# Designing a minibinder against a resolvase HTH domain-containing protein

Our target was the resolvase HTH domain-containing protein from Nitrososphaerota.

Target sequence: MAQIQKMGGPYTKQQQEDRKIKVFELHFEQGYSAVQIAKMLDVNRNTINKDIESWYSEIRKEQSHSNKDWFDKQLLRLEFQRARLQESLVDGLSYKDRMQIEKSITHIDLSIASFVVKIEVSKKYKHL

Starting binder: SEKEKIYKKFSEFQRESRKRLPRLIRRVARSSDIEEIVRIGAEIARILLSMMDANDEASEALQ

Every structure and every gain or loss in binding here was a computed prediction, untested by experiment.

## Round 1: M52F

We began with M52F, in the binder's second helix, which scored above the starting design. Methionine had only grazed the target's T106, whereas phenylalanine lay against K103, T106 and H107. Nearby, binder M51 gained contact with target T106, and binder N55 moved its hydrogen bond from that threonine to the backbone of target M99. The broad, rigid ring probably covered this stretch of helix better than a flexible chain could. This became the running best.

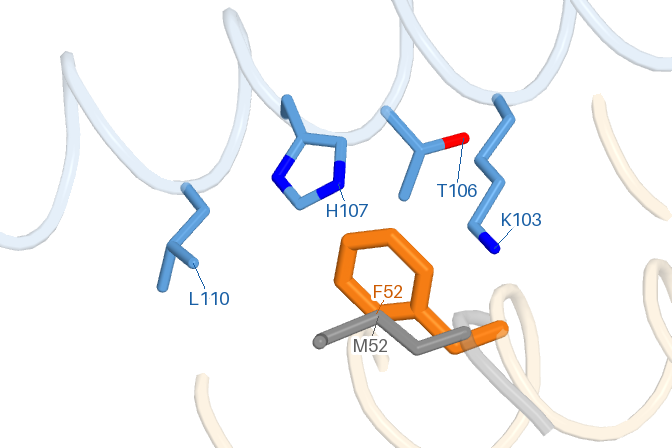
M52F beside target K103, T106, H107 and L110, with the old side chain in gray, the new one in orange and the target's residues in blue. These views use one predicted model apiece and draw its polar contacts as dashes; some don't hold up in repeat predictions, and the text doesn't count them.

## Round 2: S32R and L62V

Together, S32R and L62V ranked lower than the running best. At binder loop position 32, arginine hardly engaged target K124, just like serine. In the second helix, L62 had rested on the target's Y95 and M99, but valine reached only Y95. The shorter side chain may have cost hydrophobic contact, though we could not separate the two mutations.

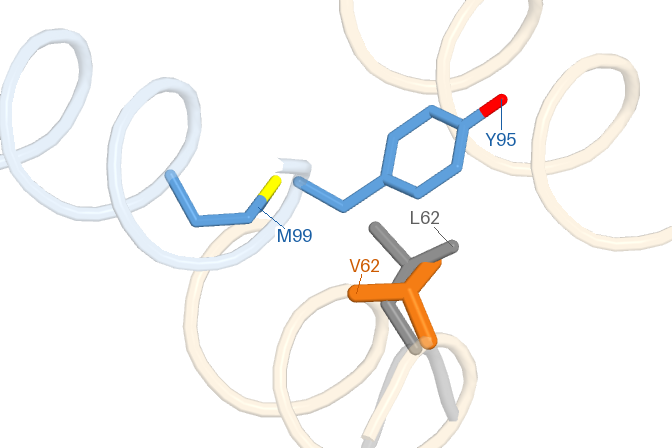
L62V with target Y95 and M99.

## Round 3: S1F and L62I

Pairing S1F with L62I gave a predicted loss. At the binder's N-terminus, serine had brushed target Y95, and phenylalanine found no lasting partner. Isoleucine kept leucine's contacts with target Y95 and M99. However, binder E4 lost its hydrogen bonding to target Y95 and its salt bridge to R98, a plausible cost that either mutation could have caused.

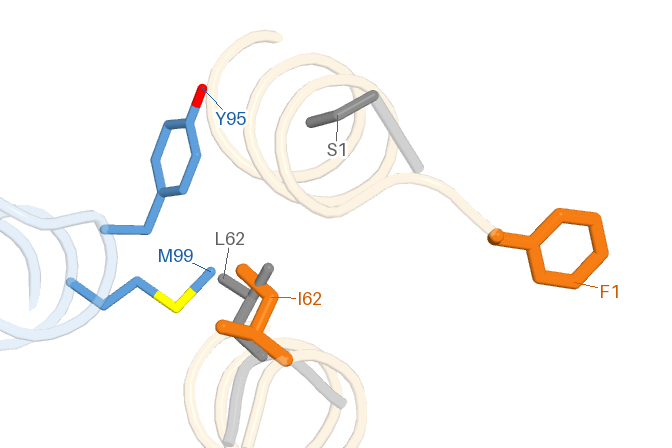
L62I and S1F with target Y95 and M99.

## Round 4: N55E

N55E, in the second helix, scored far below the running best. Asparagine had touched target M99 and hydrogen-bonded to its backbone. Glutamate instead met the target's K103 and T106, hydrogen-bonding to the latter, while the binder's Q14 lost its bond to that threonine and F52 left that lysine. A charged glutamate side chain cannot donate a hydrogen bond as asparagine does, so it probably gave up a useful anchor and disturbed its neighbours too.

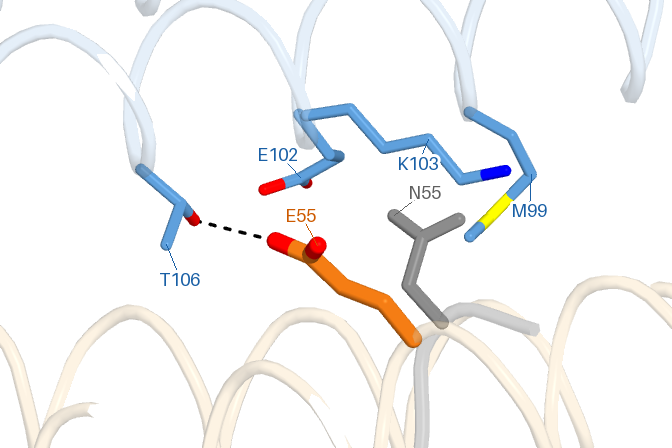
N55E with target M99, E102, K103 and T106.

## Round 5: F10V

With F10V, in the first helix, the design was predicted to bind much worse. Phenylalanine had spanned the target's M99 and E102, while valine retained only M99. The hydrogen bond from binder Q14 to target T106 also disappeared. Being hydrophobic was apparently not enough here: valine has less reach, and its branched shape is less comfortable in a helix.

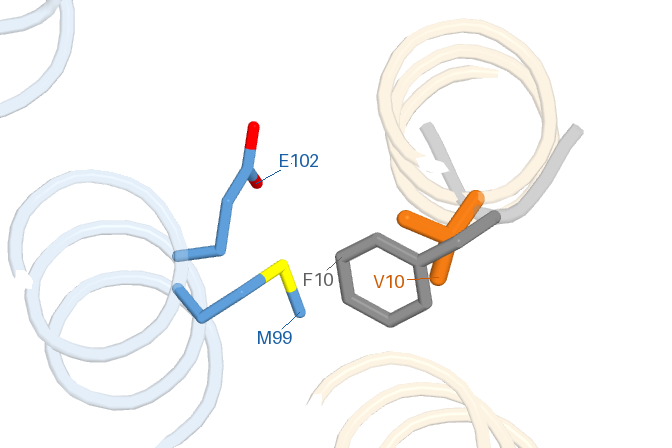
F10V with target M99 and E102.

## Round 6: Q14N

Q14N ranked about level with the running best and was not kept. Shortening this first-helix amide moved its hydrogen bond from target T106 to E102, and binder D56 gained a salt bridge to target K103. Either the new contacts compensated, or the original bond had mattered little.

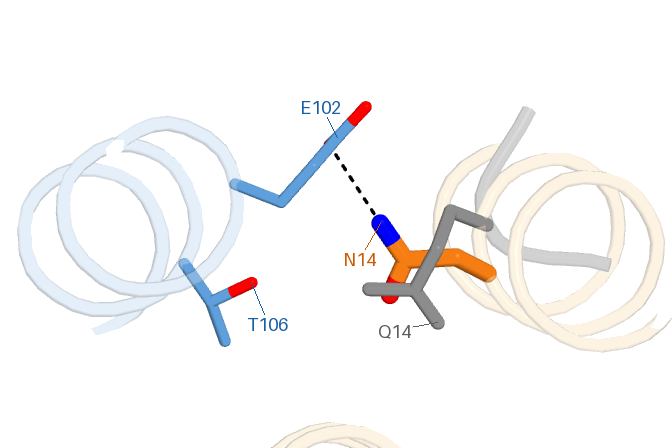
Q14N with target E102 and T106.

## Round 7: F52E and A58Y

F52E and A58Y, both in the second helix, brought a large predicted loss. Glutamate traded the ring's packing against target K103, T106 and H107 for glancing contact with T106 and L110. Tyrosine, despite its size, only skimmed target M99, where alanine had sat snugly. Binder N55 also lost its bond to that methionine's backbone. A charge may have been unwelcome at one site, bulk at the other, or both.

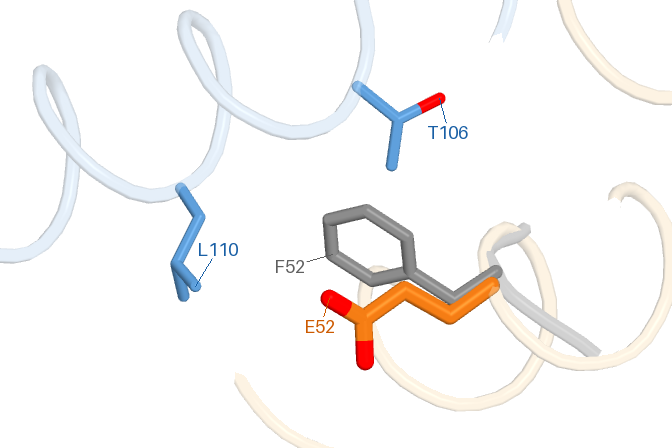
F52E with target T106 and L110.

## Round 8: K3E and R18K

The first-helix pair K3E and R18K scored below the running best. Arginine had lain against target D109 and formed a salt bridge with it; lysine paired with target E102 instead. Both sat near the like charge of target R82. Binder position 3 still touched target Y95, but its neighbour E4 lost its polar links to target Y95 and R98. Either disruption could have contributed.

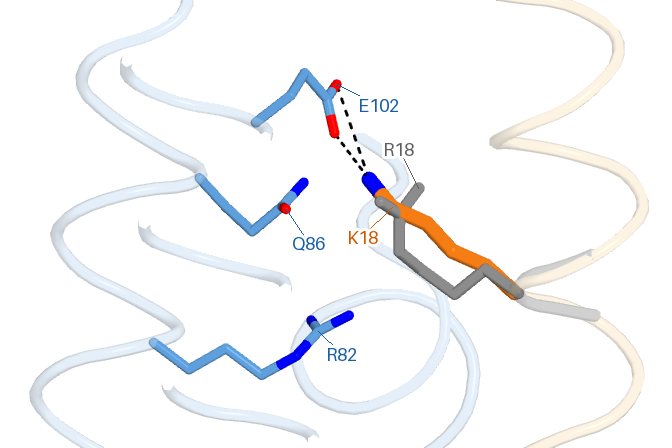
R18K with target R82, Q86 and E102.

## Round 9: K3N and L48Q

Combining K3N with L48Q ranked far lower. Asparagine preserved contact with target Y95, although binder E4 again lost its polar links. In the second helix, L48 had contacted the target's D109 and L110, and glutamine kept only L110. A polar amide may have been a poor substitute for leucine on this surface, but its effect was not isolated.

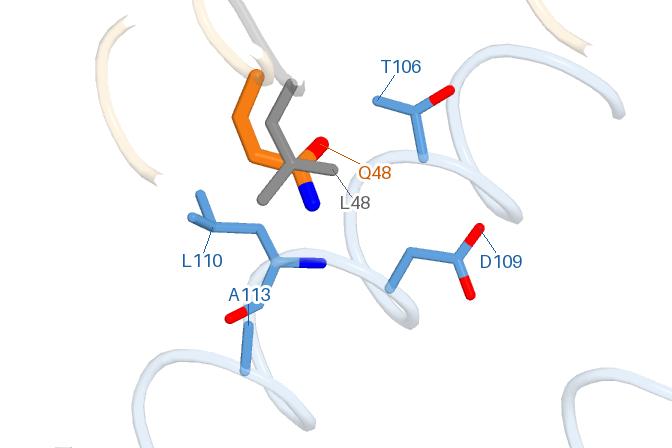
L48Q with target T106, D109, L110 and A113.

## Round 10: F10M and F52R

The design carrying F10M and F52R was predicted to bind far worse. Methionine kept the contacts of binder F10 with target M99 and E102. Arginine, by contrast, lost the target's K103 and H107 and scarcely met T106. Binder R18 and L21 also stopped packing against target D109. The contacts pointed toward the missing ring at position 52, without clearing F10M.

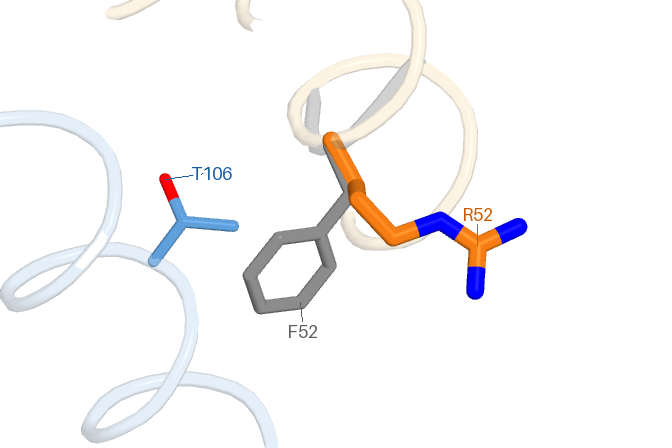
F52R with target T106.

## Round 11: E4D and Y7F

E4D with Y7F, both in the first helix, produced a predicted loss. The shorter aspartate still hydrogen-bonded to target Y95, but lost the backbone bond there and the salt bridge to target R98. Phenylalanine kept tyrosine's packing against the target's Y95, R98 and M99 but, lacking the hydroxyl, could not bond to E102. Each mutation thus removed polar contact, which probably cost the pair.

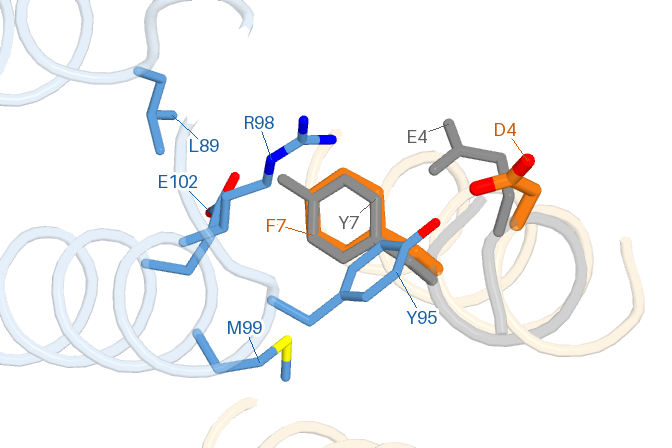
Y7F and E4D with target Y95, R98, M99 and E102.

## Round 12: Y7F and V28L

Y7F with V28L scored far below the running best. Binder position 7 again lost its hydrogen bond to target E102. Farther along the first helix, leucine added target V116 to valine's contacts with V117 and E120. Meanwhile, binder Q14 and M51 let go of target T106, and binder R18 lost its packing against target D109. The larger leucine may have shifted how the binder sat, though it was never tried alone.

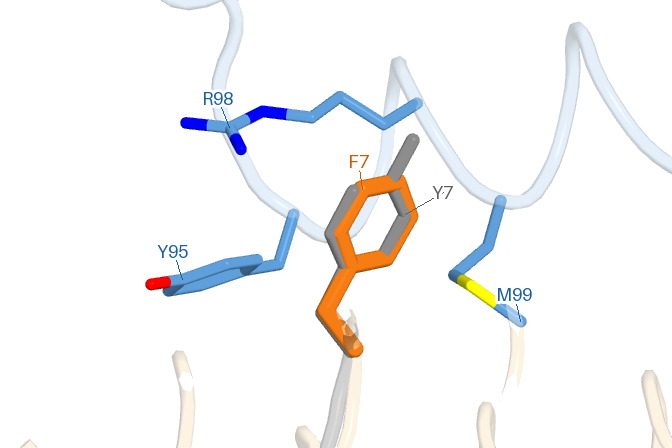
Y7F with target Y95, R98 and M99.

## Round 13: L62M

On its own, L62M ranked lower. Methionine touched target Y95 and M99 just as leucine had, so its own partners did not explain the result. Binder E4, however, exchanged its polar links to target Y95 and R98 for simple contact with Y95, suggesting an indirect cost around that shared tyrosine.

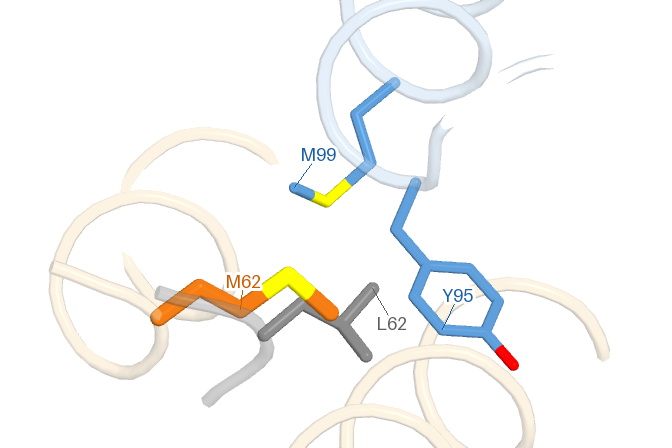
L62M with target Y95 and M99.

## Round 14: F10G and R18N

A large predicted loss followed F10G and R18N. The complex could not be modelled reliably, so we had no new contacts to read. Glycine removed the ring that had covered target M99 and E102, and may have loosened the first helix. Asparagine removed the charge that had paired with target D109.

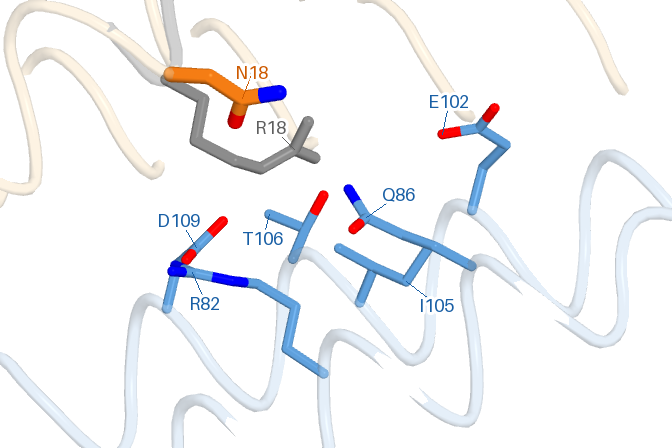
R18N laid onto the earlier design's pose, with target R82, E102, T106 and D109.

## Round 15: K3E

K3E alone was predicted to bind worse. Glutamate still touched target Y95, but binder E4 lost its bonds to target Y95 and R98, as in rounds 8 and 9. Lysine may therefore have helped hold its acidic neighbour in position. Evidently K3E did not need R18K to lower the ranking.

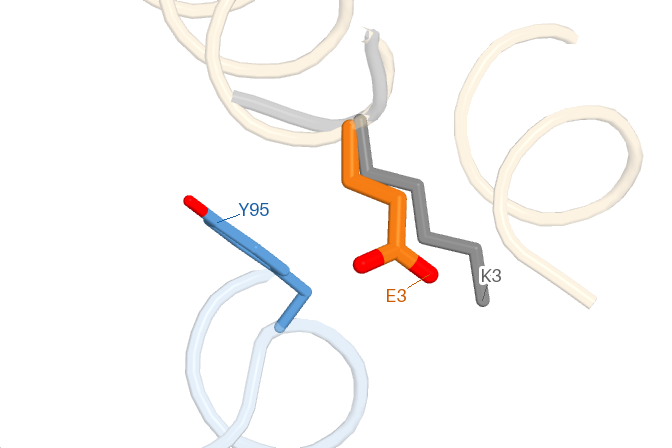
K3E with target Y95.

## Round 16: A29Q and L48F

A29Q with L48F ranked higher and became the running best. In the first helix, alanine had hardly reached target V116 and E120, whereas glutamine rested against both. In the second, phenylalanine extended leucine's contacts with target D109 and L110 to include T106 and A113. Binder F52 also gained target L110, and binder R18 replaced Q14 in hydrogen-bonding to target T106. The wider coverage probably outweighed the packing that binder R18 and L21 lost against target D109, though neither mutation could be credited alone.

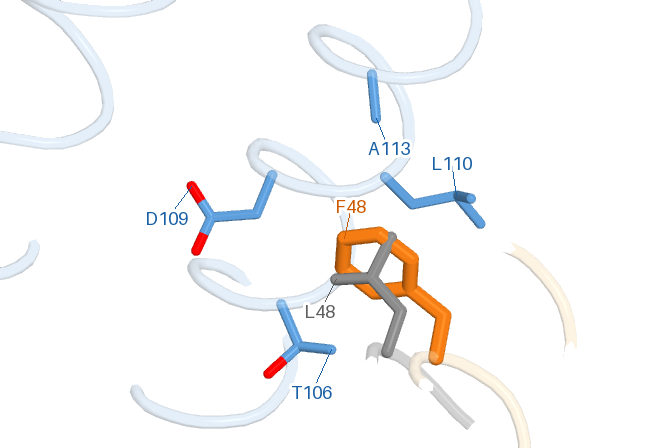
L48F with target T106, D109, L110 and A113.

## What this target wants from a binder

The best design overall carried A29Q, L48F and M52F. It ranked higher than the start, and its interface was modelled with confidence.

Final binder: SEKEKIYKKFSEFQRESRKRLPRLIRRVQRSSDIEEIVRIGAEIARIFLSMFDANDEASEALQ

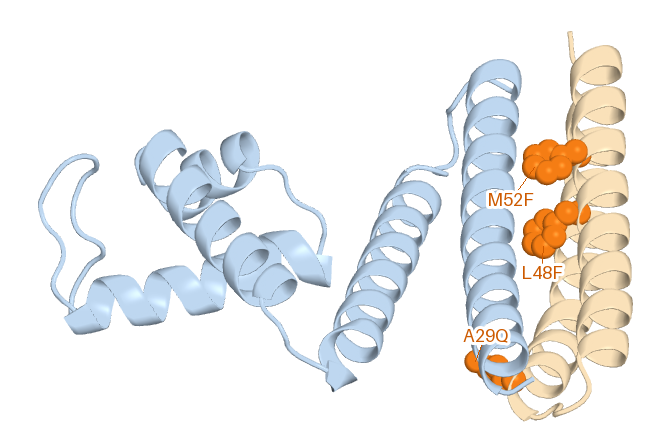
The final complex, with the target in pale blue, the binder in pale orange and the side chains of A29Q, L48F and M52F as orange spheres.

The predictions favored broad side chains laid along the target's helical surface. The clearest cases were binder F52, over target K103, T106 and H107, and binder F10, over target M99 and E102. The binder's aromatic F48 and longer Q29 were favored as a pair.

Around target Y95 to E102, the predictions favored keeping the binder's existing fit: an amide at N55, lysine at position 3 and leucine at 62. Paired mutations also suggested keeping the binder's long acidic E4, the hydroxyl of Y7, the small A58, and R18 opposite target D109. Binder position 14 accepted either amide.

Designs fared worse with small residues at binder position 10, charges at 52, glutamate at 55 or glutamine at 48, although the losses at 48 and 52 came alongside other mutations. New salt bridges appeared in many lower-ranked designs, so the predictions favored adding packing while preserving the polar anchors at binder E4, Y7 and N55.